# Mutating a minibinder against an N-acetyltransferase domain

The surface this binder covers consists of helices and neighbouring loops, where hydrophobic side chains lie among charged and polar ones. It belongs to an N-acetyltransferase domain-containing protein from Pseudomonadota.

Target sequence: MPTELQFVWSGLDGLAPRDLYAMLKLRVDTFVVEQNCPYPELDGKDQDALHLRVLEDGELAAYLRVLPPVDDGPAQIGRVIVAPSHRGRKVGEKIMHEAIAHCRAHFPDRDIALSAQSHLKAFYGAFGFAPVSEEYVEDGIPHIDMRLAA

Starting binder, 85 residues: QKKYIPYSNFDFKKDFNFTEEEKEVLKEAYREFKDLGNKYREKNGKKPLSDKEFDDLLNQQAAEQPKTLKDYLFLFAAGLNAALQ

All structures and binding effects here come from computation, not measurement. Each design mutates the running best, and its mutation is carried forward only if it ranks higher.

## Design 1: p.Tyr40Ala

Problem: Is p.Tyr40Ala a help, a hindrance, or neither for binding?

Solution: A predicted help, and it is kept. Tyrosine in binder helix 1 touches and hydrogen-bonds to target Asn36, whereas alanine only grazes target Val33. The bulky ring may cost more to accommodate than its bond repays.

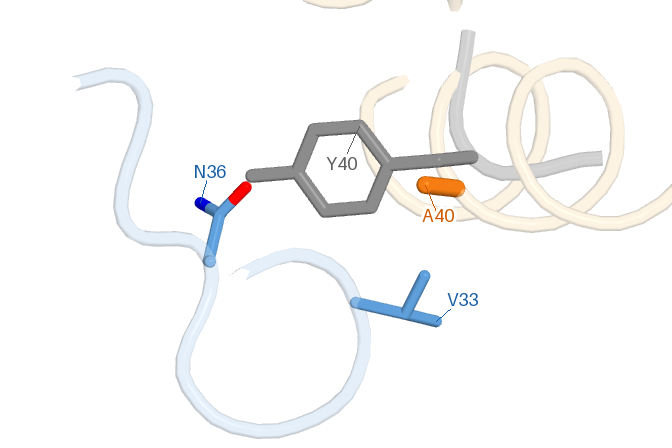
Mutation p.Tyr40Ala, with the old side chain gray, the new one orange, and target Val33 and Asn36 blue. In every panel, a dashed line is a polar contact in that particular model; the text follows the consensus of the predictions, so the two can differ.

## Design 2: p.Glu32Asp

Problem: Mutation p.Glu32Asp would impair recognition of the target. True?

Solution: Not true; predicted recognition improves, and aspartate is kept. In the running best, this helix 1 glutamate merely rests against target Tyr21. The shorter aspartate adds a hydrogen bond to that tyrosine and a salt bridge to target Lys25, while binder Lys43 gains a bond to the target's Val33 backbone. These additions may explain the gain in this background.

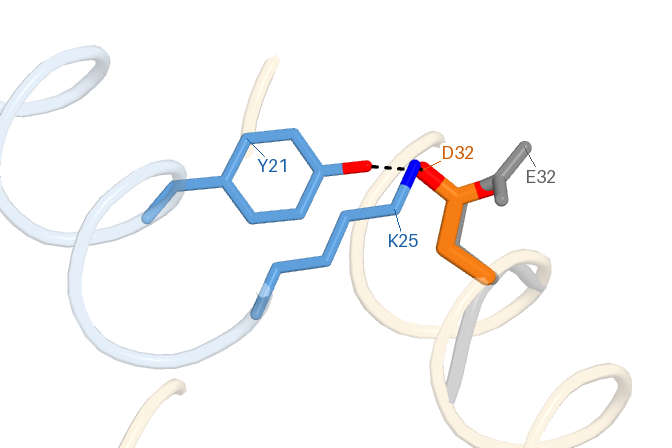
Mutation p.Glu32Asp with target Tyr21 and Lys25.

## Design 3: p.Phe74Leu

Problem: Would p.Phe74Leu hurt the binder's grip?

Solution: Yes, it is expected to weaken binding. Phenylalanine in binder helix 3 nestles against target Leu12, Leu24, Leu42 and Asp46. Leucine scarcely reaches the target leucines, and some helix 1 contacts also disappear. This hydrophobic patch seems to need the larger ring.

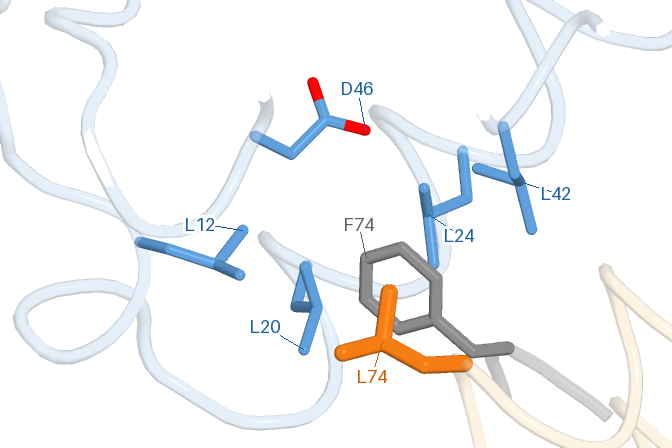
Mutation p.Phe74Leu with target Leu12, Leu20, Leu24, Leu42 and Asp46.

## Design 4: p.Leu36Pro

Problem: Does p.Leu36Pro improve affinity?

Solution: No, predicted affinity drops. Leucine lies against target Lys25, Asp29 and Val33; proline retains only Val33, and binder Phe33 loses packing too. Lacking a backbone amide hydrogen, proline probably distorts helix 1.

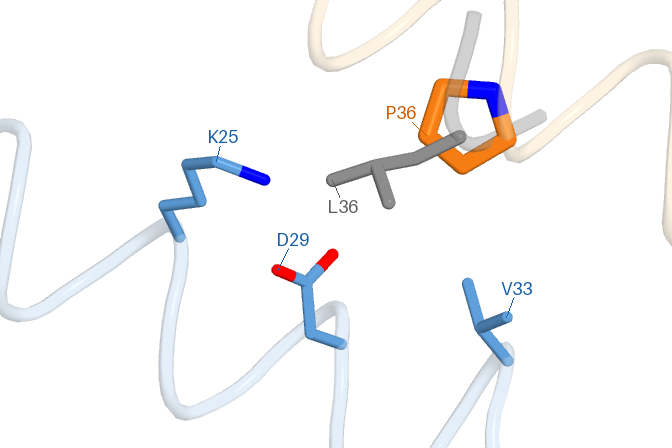
Mutation p.Leu36Pro with target Lys25, Asp29 and Val33.

## Design 5: p.Leu73Trp

Problem: What is the verdict on p.Leu73Trp: help, hindrance, or neither?

Solution: A large predicted hindrance. The helix 3 leucine fits against target Leu20 and Tyr21. The variant cannot be placed reliably on the target, so its contacts are unknown, but tryptophan is plausibly too large.

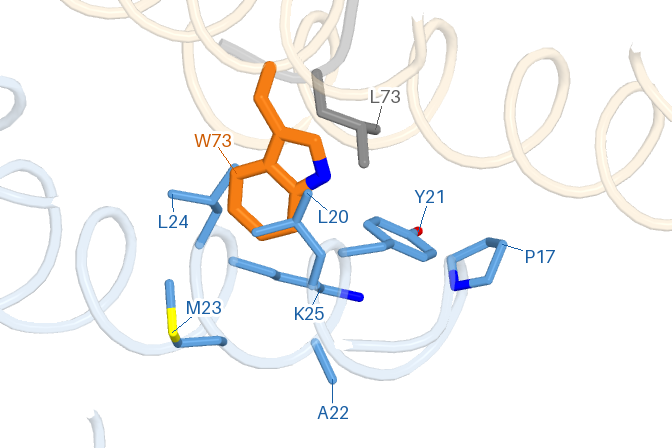
Mutation p.Leu73Trp overlaid on the earlier pose, with target residues including Leu20, Tyr21 and Leu24.

## Design 6: p.Ala40Trp

Problem: Mutation p.Ala40Trp would impair recognition. True?

Solution: True, modelled recognition is impaired. Alanine touches target Val33; tryptophan instead meets target Asn36 and Pro38, hydrogen-bonding to Asn36. Meanwhile, binder Leu36 loses target Asp29 and binder Leu80 loses target Val32. As with tyrosine, a big ring here appears to compromise the wider fit.

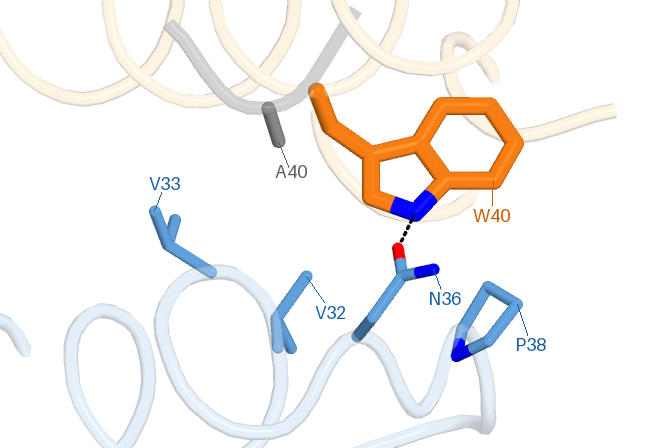
Mutation p.Ala40Trp with target Val32, Val33, Asn36 and Pro38.

## Design 7: p.Lys70Gln

Problem: Would p.Lys70Gln loosen the binder's hold?

Solution: No, binding is expected to hold steady. Both helix 3 side chains lean on target Leu12 and Leu20. Glutamine turns the salt bridge with target Asp13 into a hydrogen bond and drops the bond to target Gln47, while binder Lys43 loses its bond to target Val33. The charge at position 70 seems dispensable.

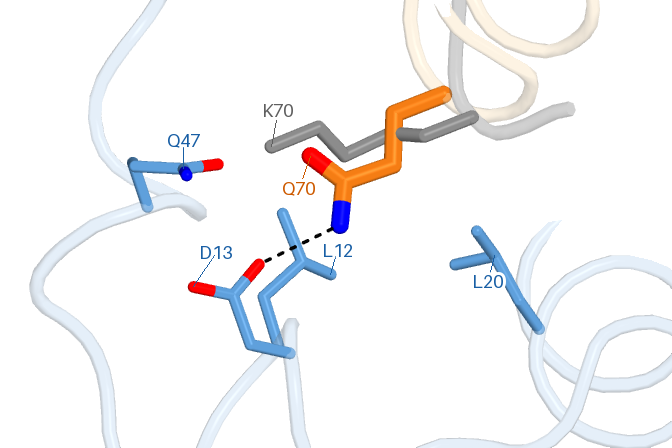
Mutation p.Lys70Gln with target Leu12, Asp13, Leu20 and Gln47.

## Design 8: p.Lys43Ile

Problem: Can you tell whether p.Lys43Ile improves affinity?

Solution: Computed affinity drops. Lysine reaches from helix 1 to hydrogen-bond with the backbone of target Val33 and Glu34. Isoleucine's side chain cannot do this and sits against target Asn36, while binder Glu22 and Ala40 lose packing. Together, these losses probably account for the drop.

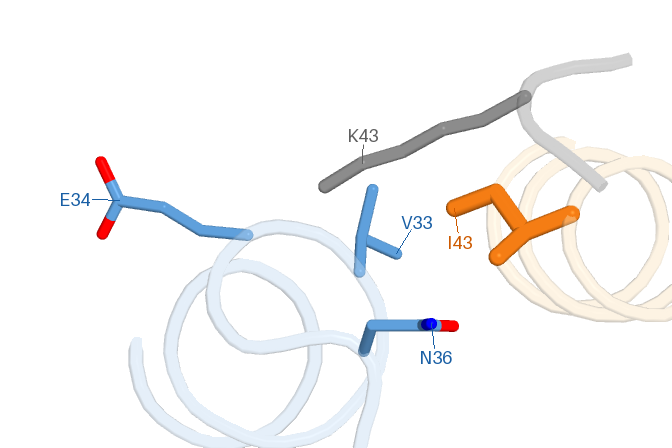
Mutation p.Lys43Ile with target Val33, Glu34 and Asn36.

## Design 9: p.Ala29Lys

Problem: Does p.Ala29Lys help binding, hinder it, or neither?

Solution: It is predicted to hinder binding greatly. Alanine in helix 1 lies against target Tyr21. With lysine, no trustworthy arrangement of the complex emerges; presumably a long, charged side chain has no room beside that ring.

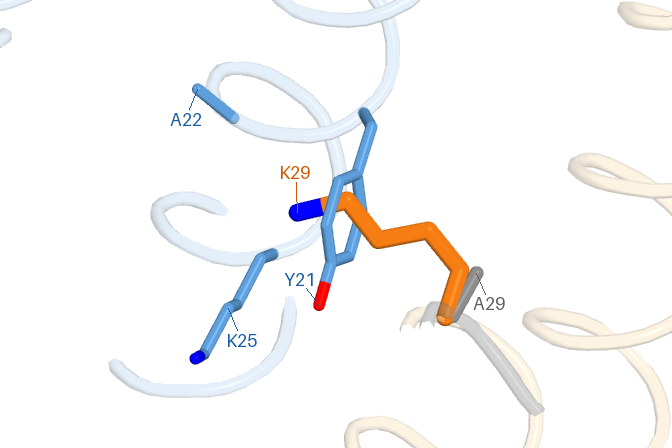
Mutation p.Ala29Lys overlaid on the earlier pose, with target Tyr21, Ala22 and Lys25.

## Design 10: p.Leu80Ala

Problem: Mutation p.Leu80Ala would impair recognition. True?

Solution: Not true; predicted recognition improves greatly, and alanine is kept. The helix 3 leucine presses on target Val28 and Val32, which alanine only brushes. Yet binder Leu36 now reaches target Val28, binder Phe74 reaches target Leu20, and binder Lys70 bonds to the target's Leu12 backbone. Removing bulk may let the helices settle better, although helix 1 loses contact with target Pro17.

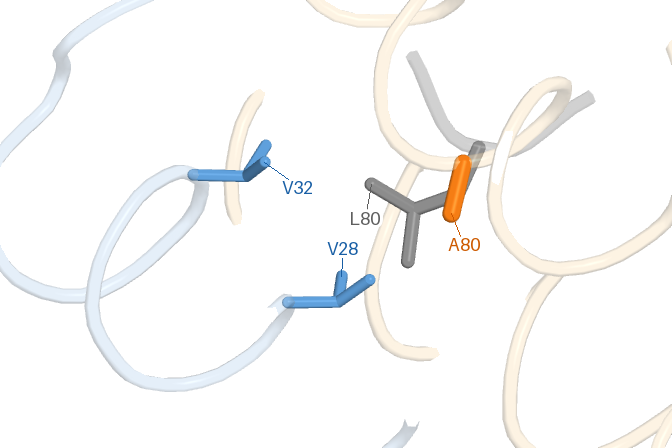
Mutation p.Leu80Ala with target Val28 and Val32.

## Design 11: p.Asp32Glu

Problem: Would p.Asp32Glu hurt the binder's grip?

Solution: No, modelled binding holds steady. Glutamate keeps the salt bridge to target Lys25 and still touches target Tyr21, though hydrogen bonds to that tyrosine are lost. Aspartate stays, but its earlier advantage apparently depends on the surrounding design.

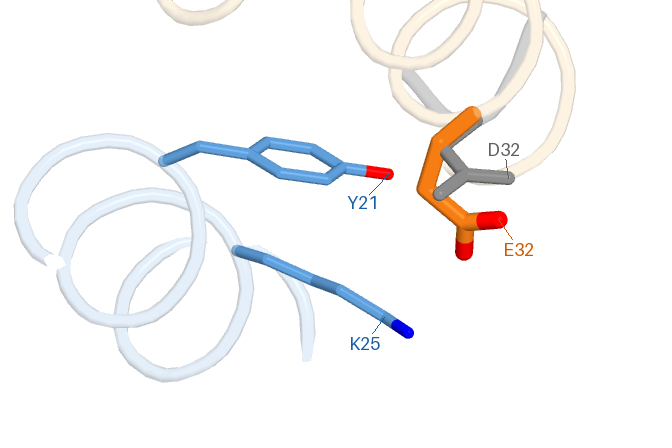
Mutation p.Asp32Glu with target Tyr21 and Lys25.

## Design 12: p.Glu28Asp

Problem: Does p.Glu28Asp raise affinity?

Solution: No, predicted affinity is steady. Either acid in helix 1 forms a salt bridge with target Arg18, touches target Tyr21 and makes a backbone hydrogen bond with it. Length seems unimportant here.

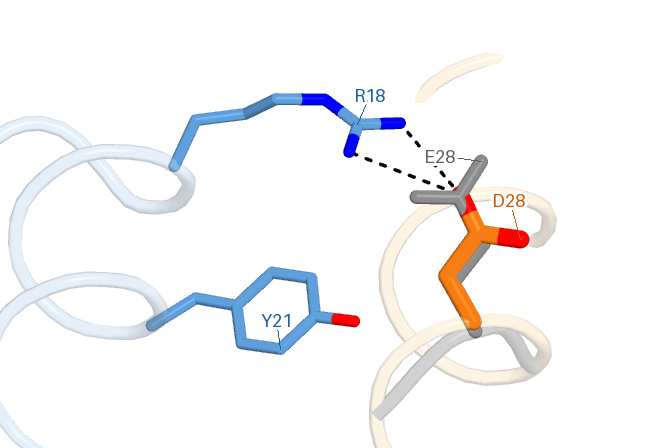
Mutation p.Glu28Asp with target Arg18 and Tyr21.

## Design 13: p.Asn44Leu

Problem: Is p.Asn44Leu a help, a hindrance, or neither?

Solution: Neither, by prediction. Asparagine in helix 1 hydrogen-bonds to target Asn36, which leucine hardly contacts. That bond may be worth little because water can satisfy the same groups.

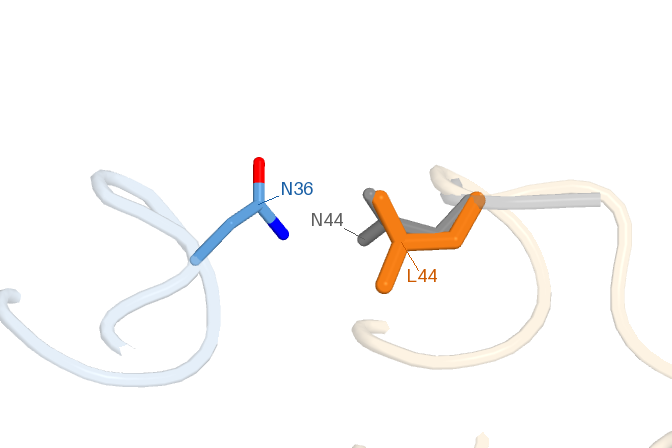
Mutation p.Asn44Leu with target Asn36.

## Design 14: p.Ala78Ser

Problem: Mutation p.Ala78Ser would impair recognition. True?

Solution: Not true; computed recognition stays steady. From helix 3, both small residues just skim target Leu42, so the added hydroxyl probably has little to disturb.

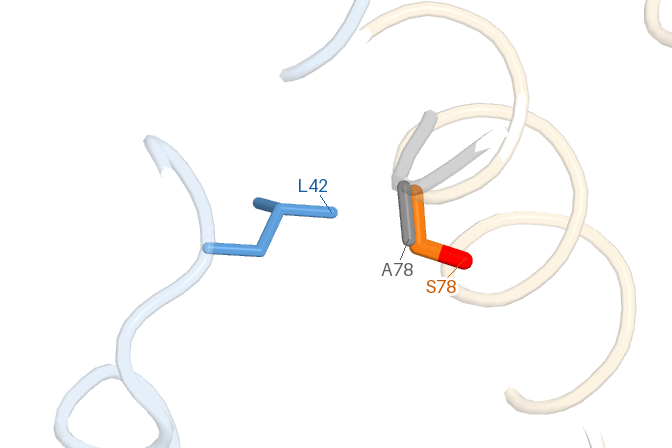
Mutation p.Ala78Ser with target Leu42.

## Design 15: p.Leu69Pro

Problem: Would p.Leu69Pro weaken the binder's grip?

Solution: No, it is predicted to improve it, and proline is kept. Both residues touch target Pro17, which binder Leu73 now reaches too. Position 69 appears to lie near the start of helix 3, where proline's rigidity could help without breaking helical hydrogen bonds.

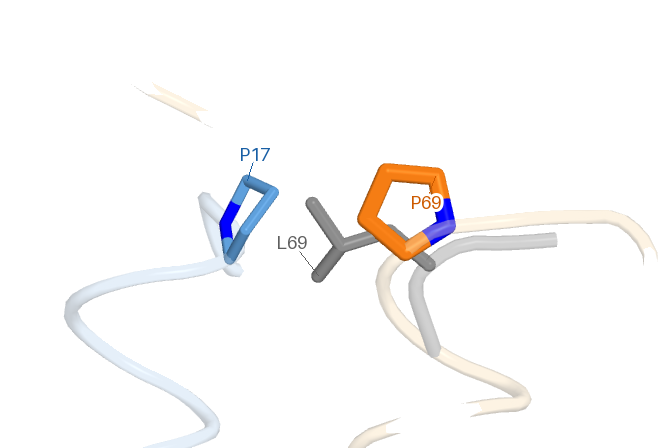
Mutation p.Leu69Pro with target Pro17.

## Design 16: p.Tyr4Lys

Problem: Does p.Tyr4Lys improve affinity?

Solution: No, expected affinity is about the same. Neither residue in this binder loop makes lasting contact with the target, which likely explains the indifference.

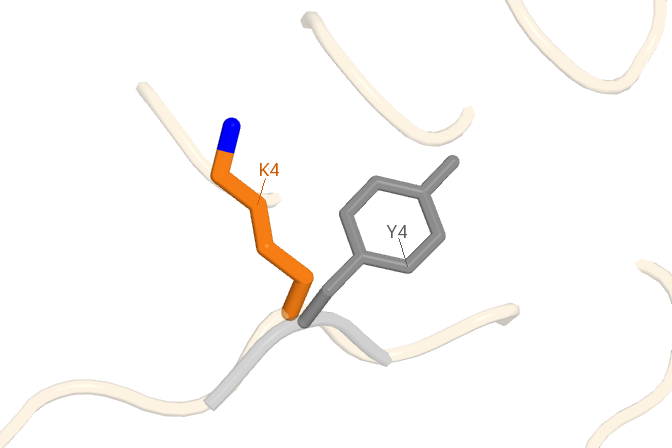
Mutation p.Tyr4Lys, with no target residue near enough to draw.

## The overall best design

The best design carries p.Glu32Asp/p.Tyr40Ala/p.Leu69Pro/p.Leu80Ala. It ranks far above the start, and its interface is predicted with confidence.

Final sequence: QKKYIPYSNFDFKKDFNFTEEEKEVLKEAYRDFKDLGNKAREKNGKKPLSDKEFDDLLNQQAAEQPKTPKDYLFLFAAGANAALQ

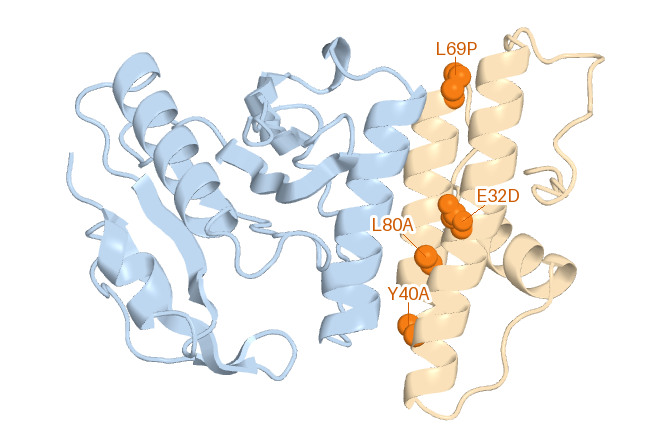
The final complex, with the target pale blue, the binder pale orange and the mutated side chains as orange spheres.

## What this target wants

The predictions favor a hydrophobic core in which binder Phe33, Leu36, Leu73 and Phe74 cover the target's surface around Leu20, Tyr21, Leu24 and Val28. They also favor alanine at binder positions 29, 40 and 80, and proline at 69.

Around that core, the favored designs have either acid at binder positions 28 and 32, facing target Arg18 and Lys25 respectively, and lysine at 43 to reach the target's backbone. Binder positions 4, 44, 70 and 78 tolerate the substitutions tried.

In the binder, the predictions argue against bulk at 29 and 80, large rings at 40 and 73, proline at 36, isoleucine at 43, and shrinking Phe74 to leucine. A side chain that touches more of the target does not necessarily give better predicted binding, so each is best judged by how the whole interface fits.